# A helical minibinder against lumazine synthase

## The starting design and its interface

The starting design was an 82-residue minibinder with this sequence: SLEAMKAMLQWLQSMLQQSQDLAEKFRKDLAEKEKEYAETGDEKVKEDIEFIESTLQQVYEVIELLEKHIEQAKEKIKEAEQ

Its target was 6,7-dimethyl-8-ribityllumazine synthase from Acidobacteriota: MSRPASVSPVPQAPGLRVALVVSTYHDDITERLATGALEALAAAGVSSSDIERLDVPGAYEIPFGARTAATSGRIDAVVCLGCLIKGETPHFDYIASAVSHGIMQASLSQGTPMAFGVLTVNSLEEAEARVPAGPGNKGHEAAVAVVTMAKLAREWQPRGPGQGSEG

Here is the predicted structure of the unmutated complex.
């Protein structure tokens, strides 16, 4: 499920440790998703030294990669990036569900925010439309979403007396 | 913060609704495929049934996790409001 293109100011999360789990199937598209995600993370103040990348063969393997990153002990949030194009298999809807629900299952089970930057489109042309330069890139949007969710997760936990909120 | 807790609850409830809607769609797909298999005996249709069943089981497992997290979020909010 794609998100609206517009997102107002990128939330700041310096020190957030992020994994990009990137499918190499349709790598001409998924590399552009990764570029967009990296731009958003940089805008959020995330250092390149706090970003790790894990490549997987296809979108179906993304949930395993995301769980692997989340259980490593060195990752706070995961951006999942992939591309599924309808017509490559008669089971498109079920594979798309398996990927999205596998990511959701990993996120909930590990308590680790994970953003769904996996394109589920009808054609390569539609995939290309979702990876422009700039904030309209669906990888960029996924990274902003994961930063937002990571900040919410931090605010979820009780704080000691006298701590202020972060903006 | 209470605002963050309520935002997280709303997000979880939205995900639950989406998963429930998808489960309903897949249940209908399954019923249609089961009828088709009963009428045709087509082994490709049986493969579709097995795929749908596996996918639907995963969706139900995620629904269960979402329901657990929703209940935990509600309890946390109740504690914070006291």

All structures and binding outcomes described here were computed from models of the complex, and none was measured.

The binder laid two helices across a mostly helical surface. At one end, binder F26, D29, D48, F51, I52 and T55 gathered around target H91, Y94 and S97, while binder K25 formed a salt bridge with target D93. In the middle, binder M15, S19, Q58, V59, V62, L65, L66 and H69 met target A98, H101, M104, Q105 and L108. At the other end, the binder's N-terminal residues, together with A73 and K76, covered target M149, L152, E155 and W156. Each mutant was made from the current lead, initially the starting design, and compared with it.

## Along the binder's second helix

For K76R, the predicted outcome was essentially no change in affinity. Binder K76 rested against target W156, and arginine kept that contact while adding a hydrogen bond to the tryptophan's backbone. A polar bond at the rim may gain little over the bonds to water that it replaces. The mutation was not kept.

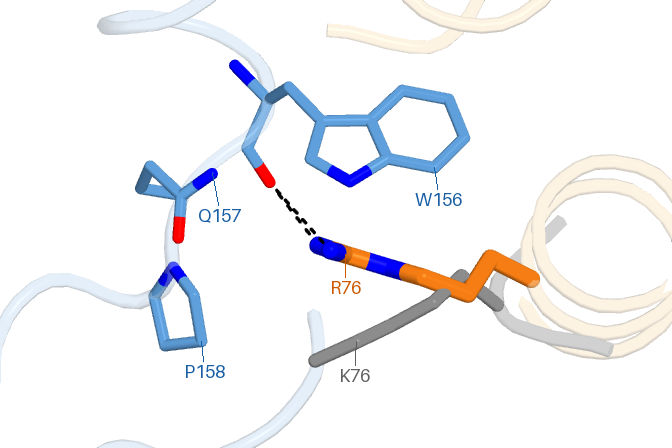
Binder mutation K76R, with the old side chain in gray, the new one in orange, and target W156, Q157 and P158 in blue. The close-ups each come from a single predicted structure, whose polar contacts are dashed; only those that persist from model to model count as bonds in the text.

With the current lead as the baseline, L65I lowered predicted affinity. Binder L65 had lain against target Q105, whereas the mutant could not be placed reliably on the target. Isoleucine is equally hydrophobic but branches closer to the backbone, so side-chain shape may have mattered here. Leucine was retained.

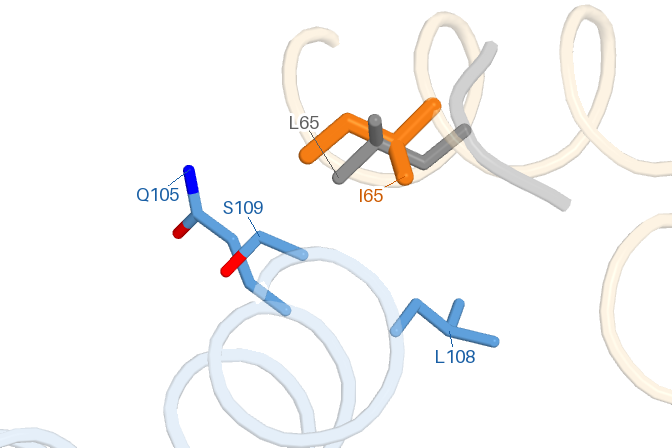
Binder mutation L65I beside target Q105, L108 and S109.

Introducing T55Q greatly loosened the current lead's modelled grip. Binder T55 had contacted target Y94, and no dependable complex emerged with glutamine. The longer polar side chain may have been hard to accommodate so close to the target helix, and threonine stayed.

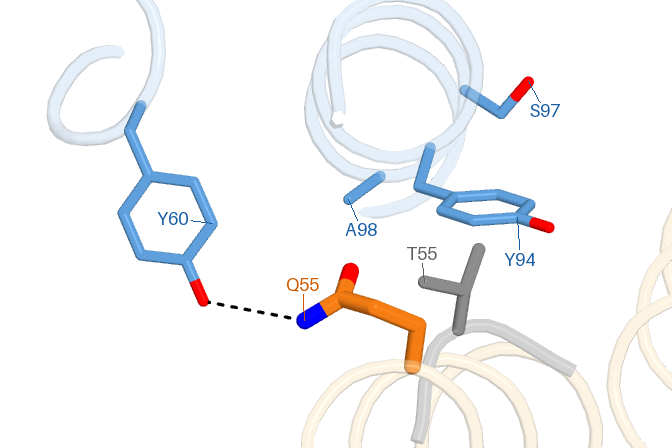
Binder mutation T55Q with target Y60, Y94, S97 and A98.

The prediction for F51A was a large loss of affinity. The ring of binder F51 had leaned on H91 in a target loop, and the mutant's position on the target was uncertain. Alanine presumably offered too little surface to replace the ring. The starting design remained the current lead.

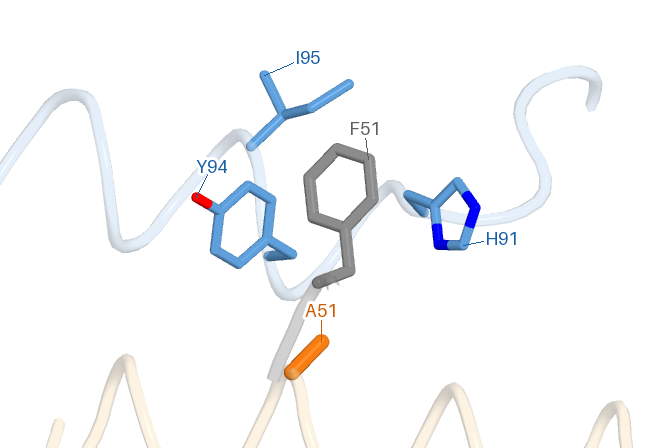
Binder mutation F51A near target H91, Y94 and I95.

Relative to the current lead, Q58L raised predicted affinity. Binder Q58 had touched target A98 and H101 and hydrogen-bonded to the A98 backbone. Leucine gave up the bond but lay across target A98, H101, G102 and Q105. Because alanine and glycine leave a shallow hollow on a helix, a close nonpolar fit plausibly outweighed the lost bond. Elsewhere, binder F51 gained contact with target Y94, binder T55 shifted from Y94 to target S97 and A98, and binder K25 lost its salt bridge to target D93. Q58L was carried forward.

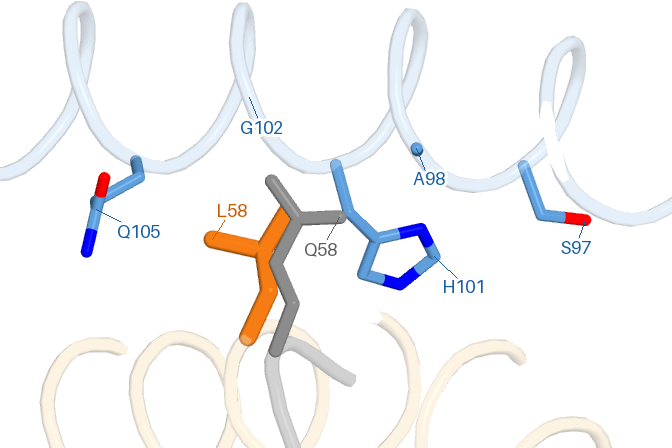
Binder mutation Q58L facing target S97, A98, H101, G102 and Q105.

Grafting T55V onto the current lead improved its modelled grip. Binder T55 had been touching target S97 and A98, while valine contacted only A98. Valine preserves threonine's compact, branched shape but replaces its hydroxyl with a methyl group, which probably suited the alanine opposite and avoided burying a polar group. Q58L/T55V became the current lead.

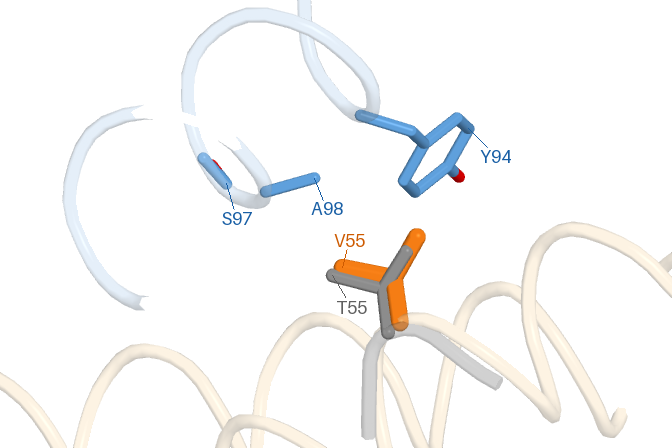
Binder mutation T55V beside target Y94, S97 and A98.

## The two ends of the interface

For K76R in this new background, the predicted outcome was again no appreciable change in affinity. Both lysine and arginine lay against target W156, this time without an added hydrogen bond. Either long side chain seemed able to cover the indole ring, and lysine was left in place.

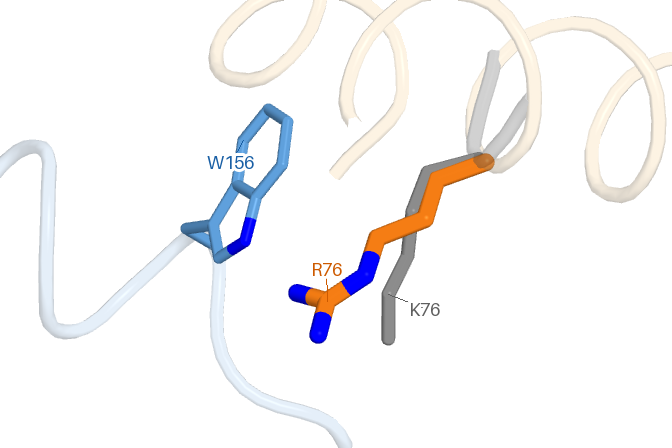
Binder mutation K76R next to target W156.

Compared with the current lead, F51Y lowered computed affinity. Binder F51 by now contacted target H91, Y94 and I95, and tyrosine met the same residues, so the contacts did not explain the loss. One possibility was a cost for partly shielding the new hydroxyl from water. Phenylalanine was kept.

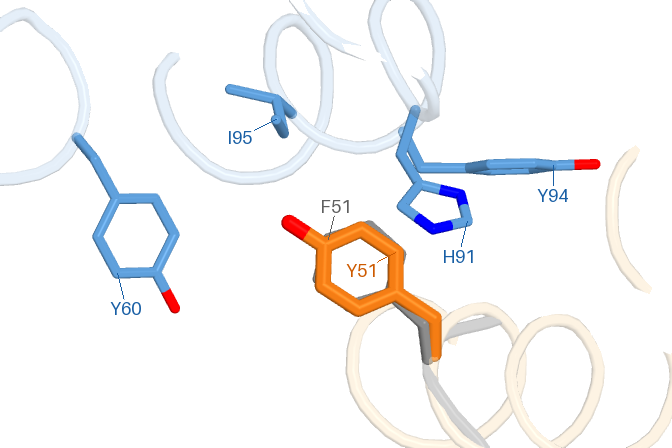
Binder mutation F51Y among target Y60, H91, Y94 and I95.

## The central patch, from target A98 to L108

Placing L58H in the current lead sharply weakened its predicted hold on the target. Binder L58 had spanned target A98, H101, G102 and Q105, but the histidine mutant had no well-defined binding arrangement. A rigid, polar ring was probably a poor match for the shallow surface that leucine covered. The mutation was discarded.

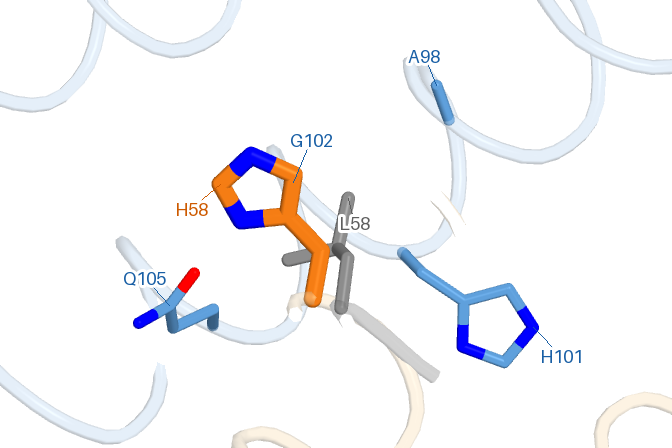
Binder mutation L58H opposite target A98, H101, G102 and Q105.

The computed outcome for V62M was a large loss of affinity. Binder V62, on the second helix, had nestled among target H101, M104 and Q105, and no trustworthy placement was found with methionine. As both residues are nonpolar, the likely difficulty was extra length in a space that valine already filled. Valine stayed.

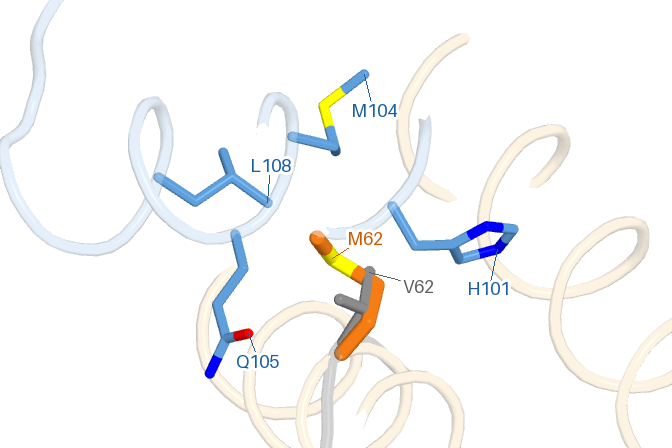
Binder mutation V62M with target H101, M104, Q105 and L108.

Against the current lead, L58K greatly reduced predicted affinity. Lysine only grazed target H101 and Q105 and lost leucine's contacts with A98 and G102, while binder W11 also parted from target M149. The charged tip may have favored solvent, leaving the patch poorly covered. This mutant was not pursued.

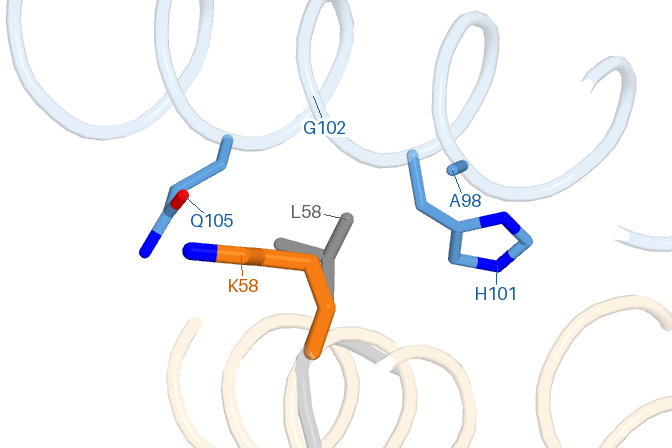
Binder mutation L58K near target A98, H101, G102 and Q105.

Adding S19D to the current lead loosened its modelled grip considerably. Binder S19, on the first helix, had hydrogen-bonded to target H101, and aspartate kept such a bond while also pressing against the histidine. Binder W11 gained contact with target M104, and binder F51 with target Y60. However, binder S1 lost its backbone hydrogen bond to target E155, and binder A4 and M8 separated from target E155 and M149, respectively. Accommodating the larger, charged group may have tilted the binder at the expense of its N-terminal end. Serine was retained.

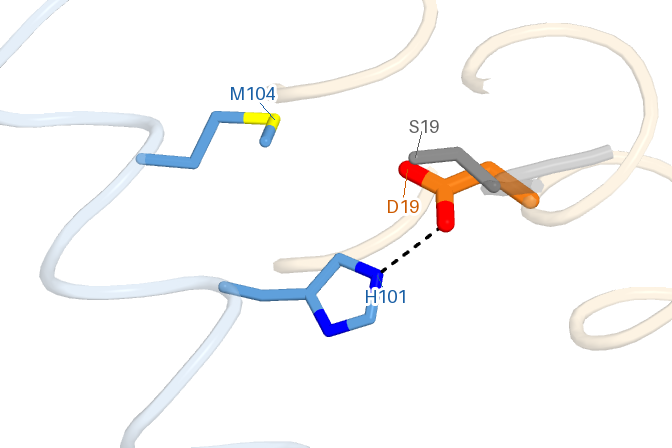
Binder mutation S19D beside target H101 and M104.

For V59K, the prediction was a steep loss of affinity. Binder V59 had sat against target H101 from the second helix, and the mutant complex could not be modelled with confidence. A long, charged side chain probably found neither room nor a compensating partner in the middle of the interface. The current lead was unchanged.

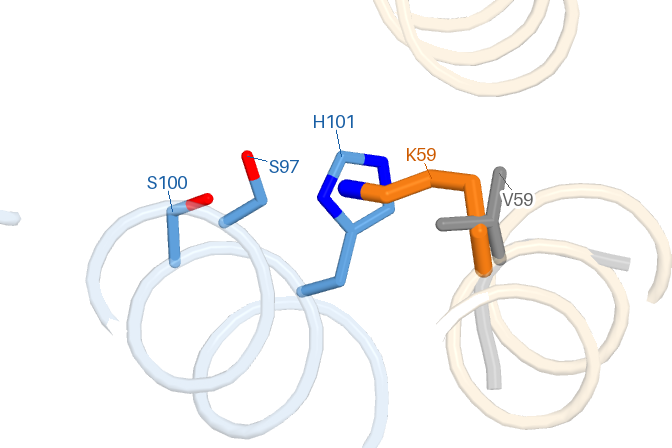
Binder mutation V59K, overlaid on the earlier design's pose, with target S97, S100 and H101.

With the current lead as the reference, L65H lowered predicted affinity by a wide margin. Binder L65 at this stage contacted both target Q105 and L108, whereas histidine merely brushed L108. Binder M8 also lost contact with target M149. Together with L65I, this suggested that the position depended on both the shape and the nonpolar character of leucine, which was kept.

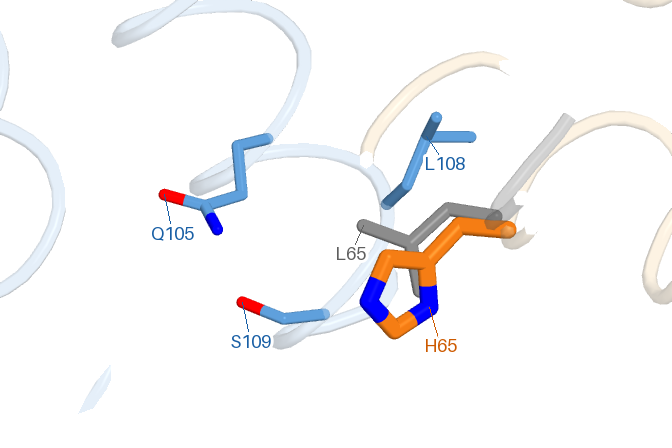
Binder mutation L65H facing target Q105, L108 and S109.

Grafting L22V onto the current lead tightened its predicted grip. Binder L22, on the first helix, had made only glancing contact with target S97 and H101, while valine settled against H101. Although smaller, valine carries its methyl groups near the backbone, where they may have fitted the histidine ring more neatly. Q58L/T55V/L22V became the current lead.

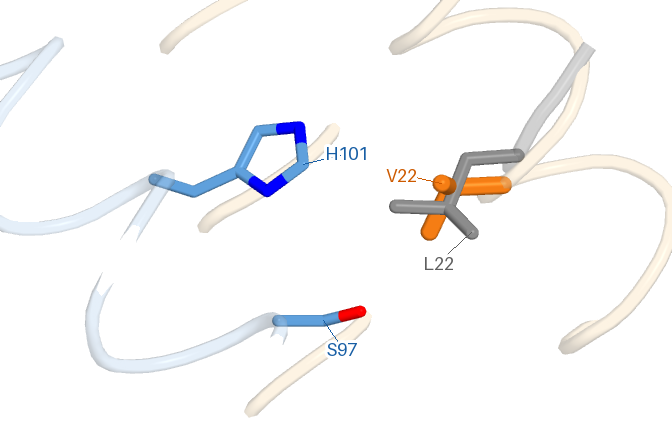
Binder mutation L22V next to target S97 and H101.

The predicted outcome for L12Y was about the same affinity. Binder L12, also on the first helix, had scarcely reached target L108, and tyrosine made fuller contact with it. That added contact brought no evident benefit, for reasons the model did not make clear, and the mutation was not adopted.

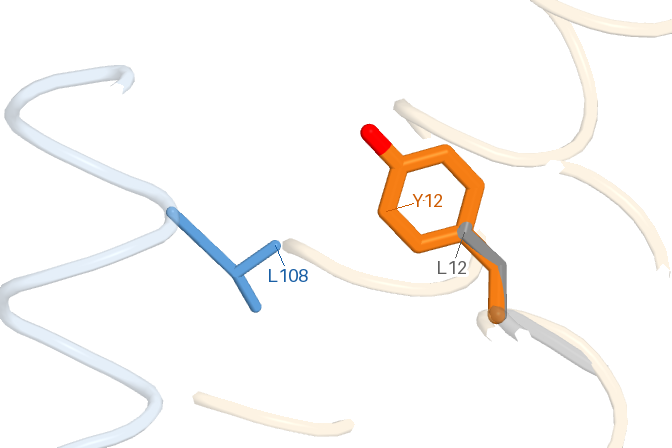
Binder mutation L12Y beside target L108.

Relative to the current lead, which now carried V22, L58H again caused a large drop in computed affinity. Histidine formed no stable contact with the target, where leucine had covered target A98, H101, G102 and Q105. The same result in two backgrounds supported a local mismatch, and leucine remained.

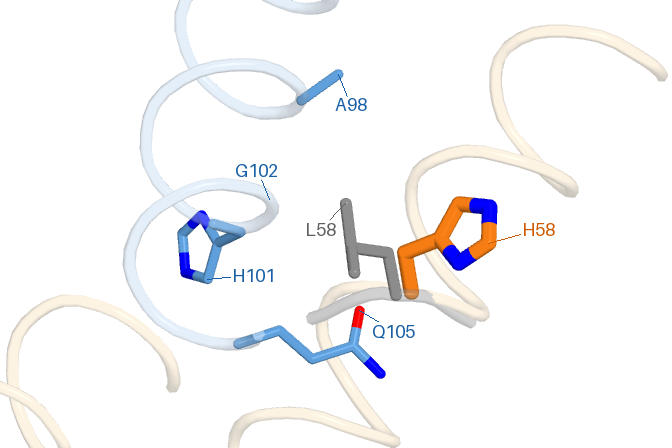
Binder mutation L58H with target A98, H101, G102 and Q105.

Introducing L58F greatly weakened the current lead's modelled hold. Phenylalanine still met target H101, G102 and Q105, but no longer A98. Binder S19 gained packing against target H101, and binder K25 regained its salt bridge to target D93, but target Q105 lost both a hydrogen bond from binder E61 and its contact with binder V62. The bulky ring may have displaced its neighbors, which would mean that hydrophobicity alone was insufficient here. The mutation was not kept.

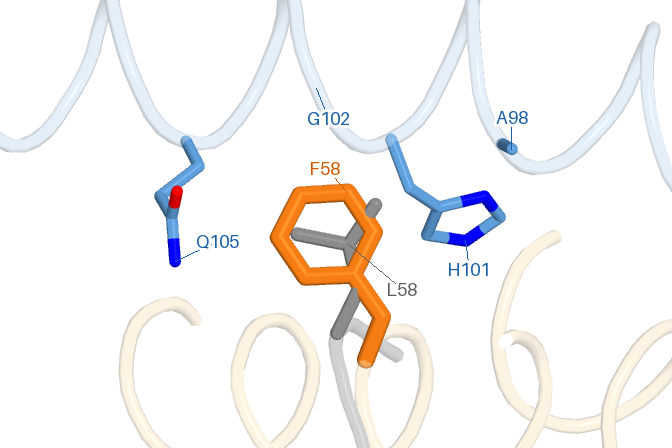
Binder mutation L58F opposite target A98, H101, G102 and Q105.

## The interface as a whole

The best design was Q58L/T55V/L22V, which had a confidently modelled interface and was predicted to bind far better than the starting design. Its sequence was: SLEAMKAMLQWLQSMLQQSQDVAEKFRKDLAEKEKEYAETGDEKVKEDIEFIESVLQLVYEVIELLEKHIEQAKEKIKEAEQ

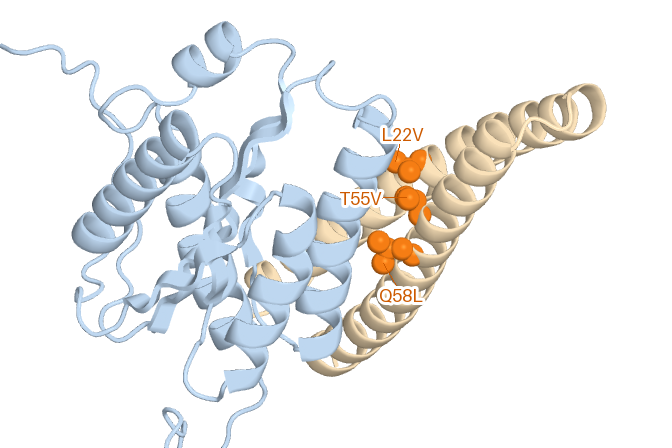
The final complex, with the target in pale blue, the binder in pale orange, and the side chains changed by Q58L/T55V/L22V as orange spheres.

The predictions favored closely fitted aliphatic side chains along the target helix from A98 to L108. Binder position 58 did best with leucine over target A98, H101, G102 and Q105, ahead of glutamine and far ahead of histidine, lysine or phenylalanine. Valine was preferred at binder position 55, against target A98, and at positions 22, 59 and 62, around target H101. Binder position 65 favored leucine against target Q105 and L108.

Beside this core, the models preferred phenylalanine to alanine or tyrosine at binder position 51, facing target H91, Y94 and I95, and small, neutral serine to aspartate at position 19 as a hydrogen-bonding partner for target H101. The mutations tried at binder positions 12 and 76 made little difference, and the binder's N-terminal contacts with target M149 through W156 were not tested directly.

Overall, the predictions argued against adding charge, polar rings or extra bulk in the center of the interface. They favored compact nonpolar side chains matched to the target's shape, even at the cost of a hydrogen bond or a salt bridge.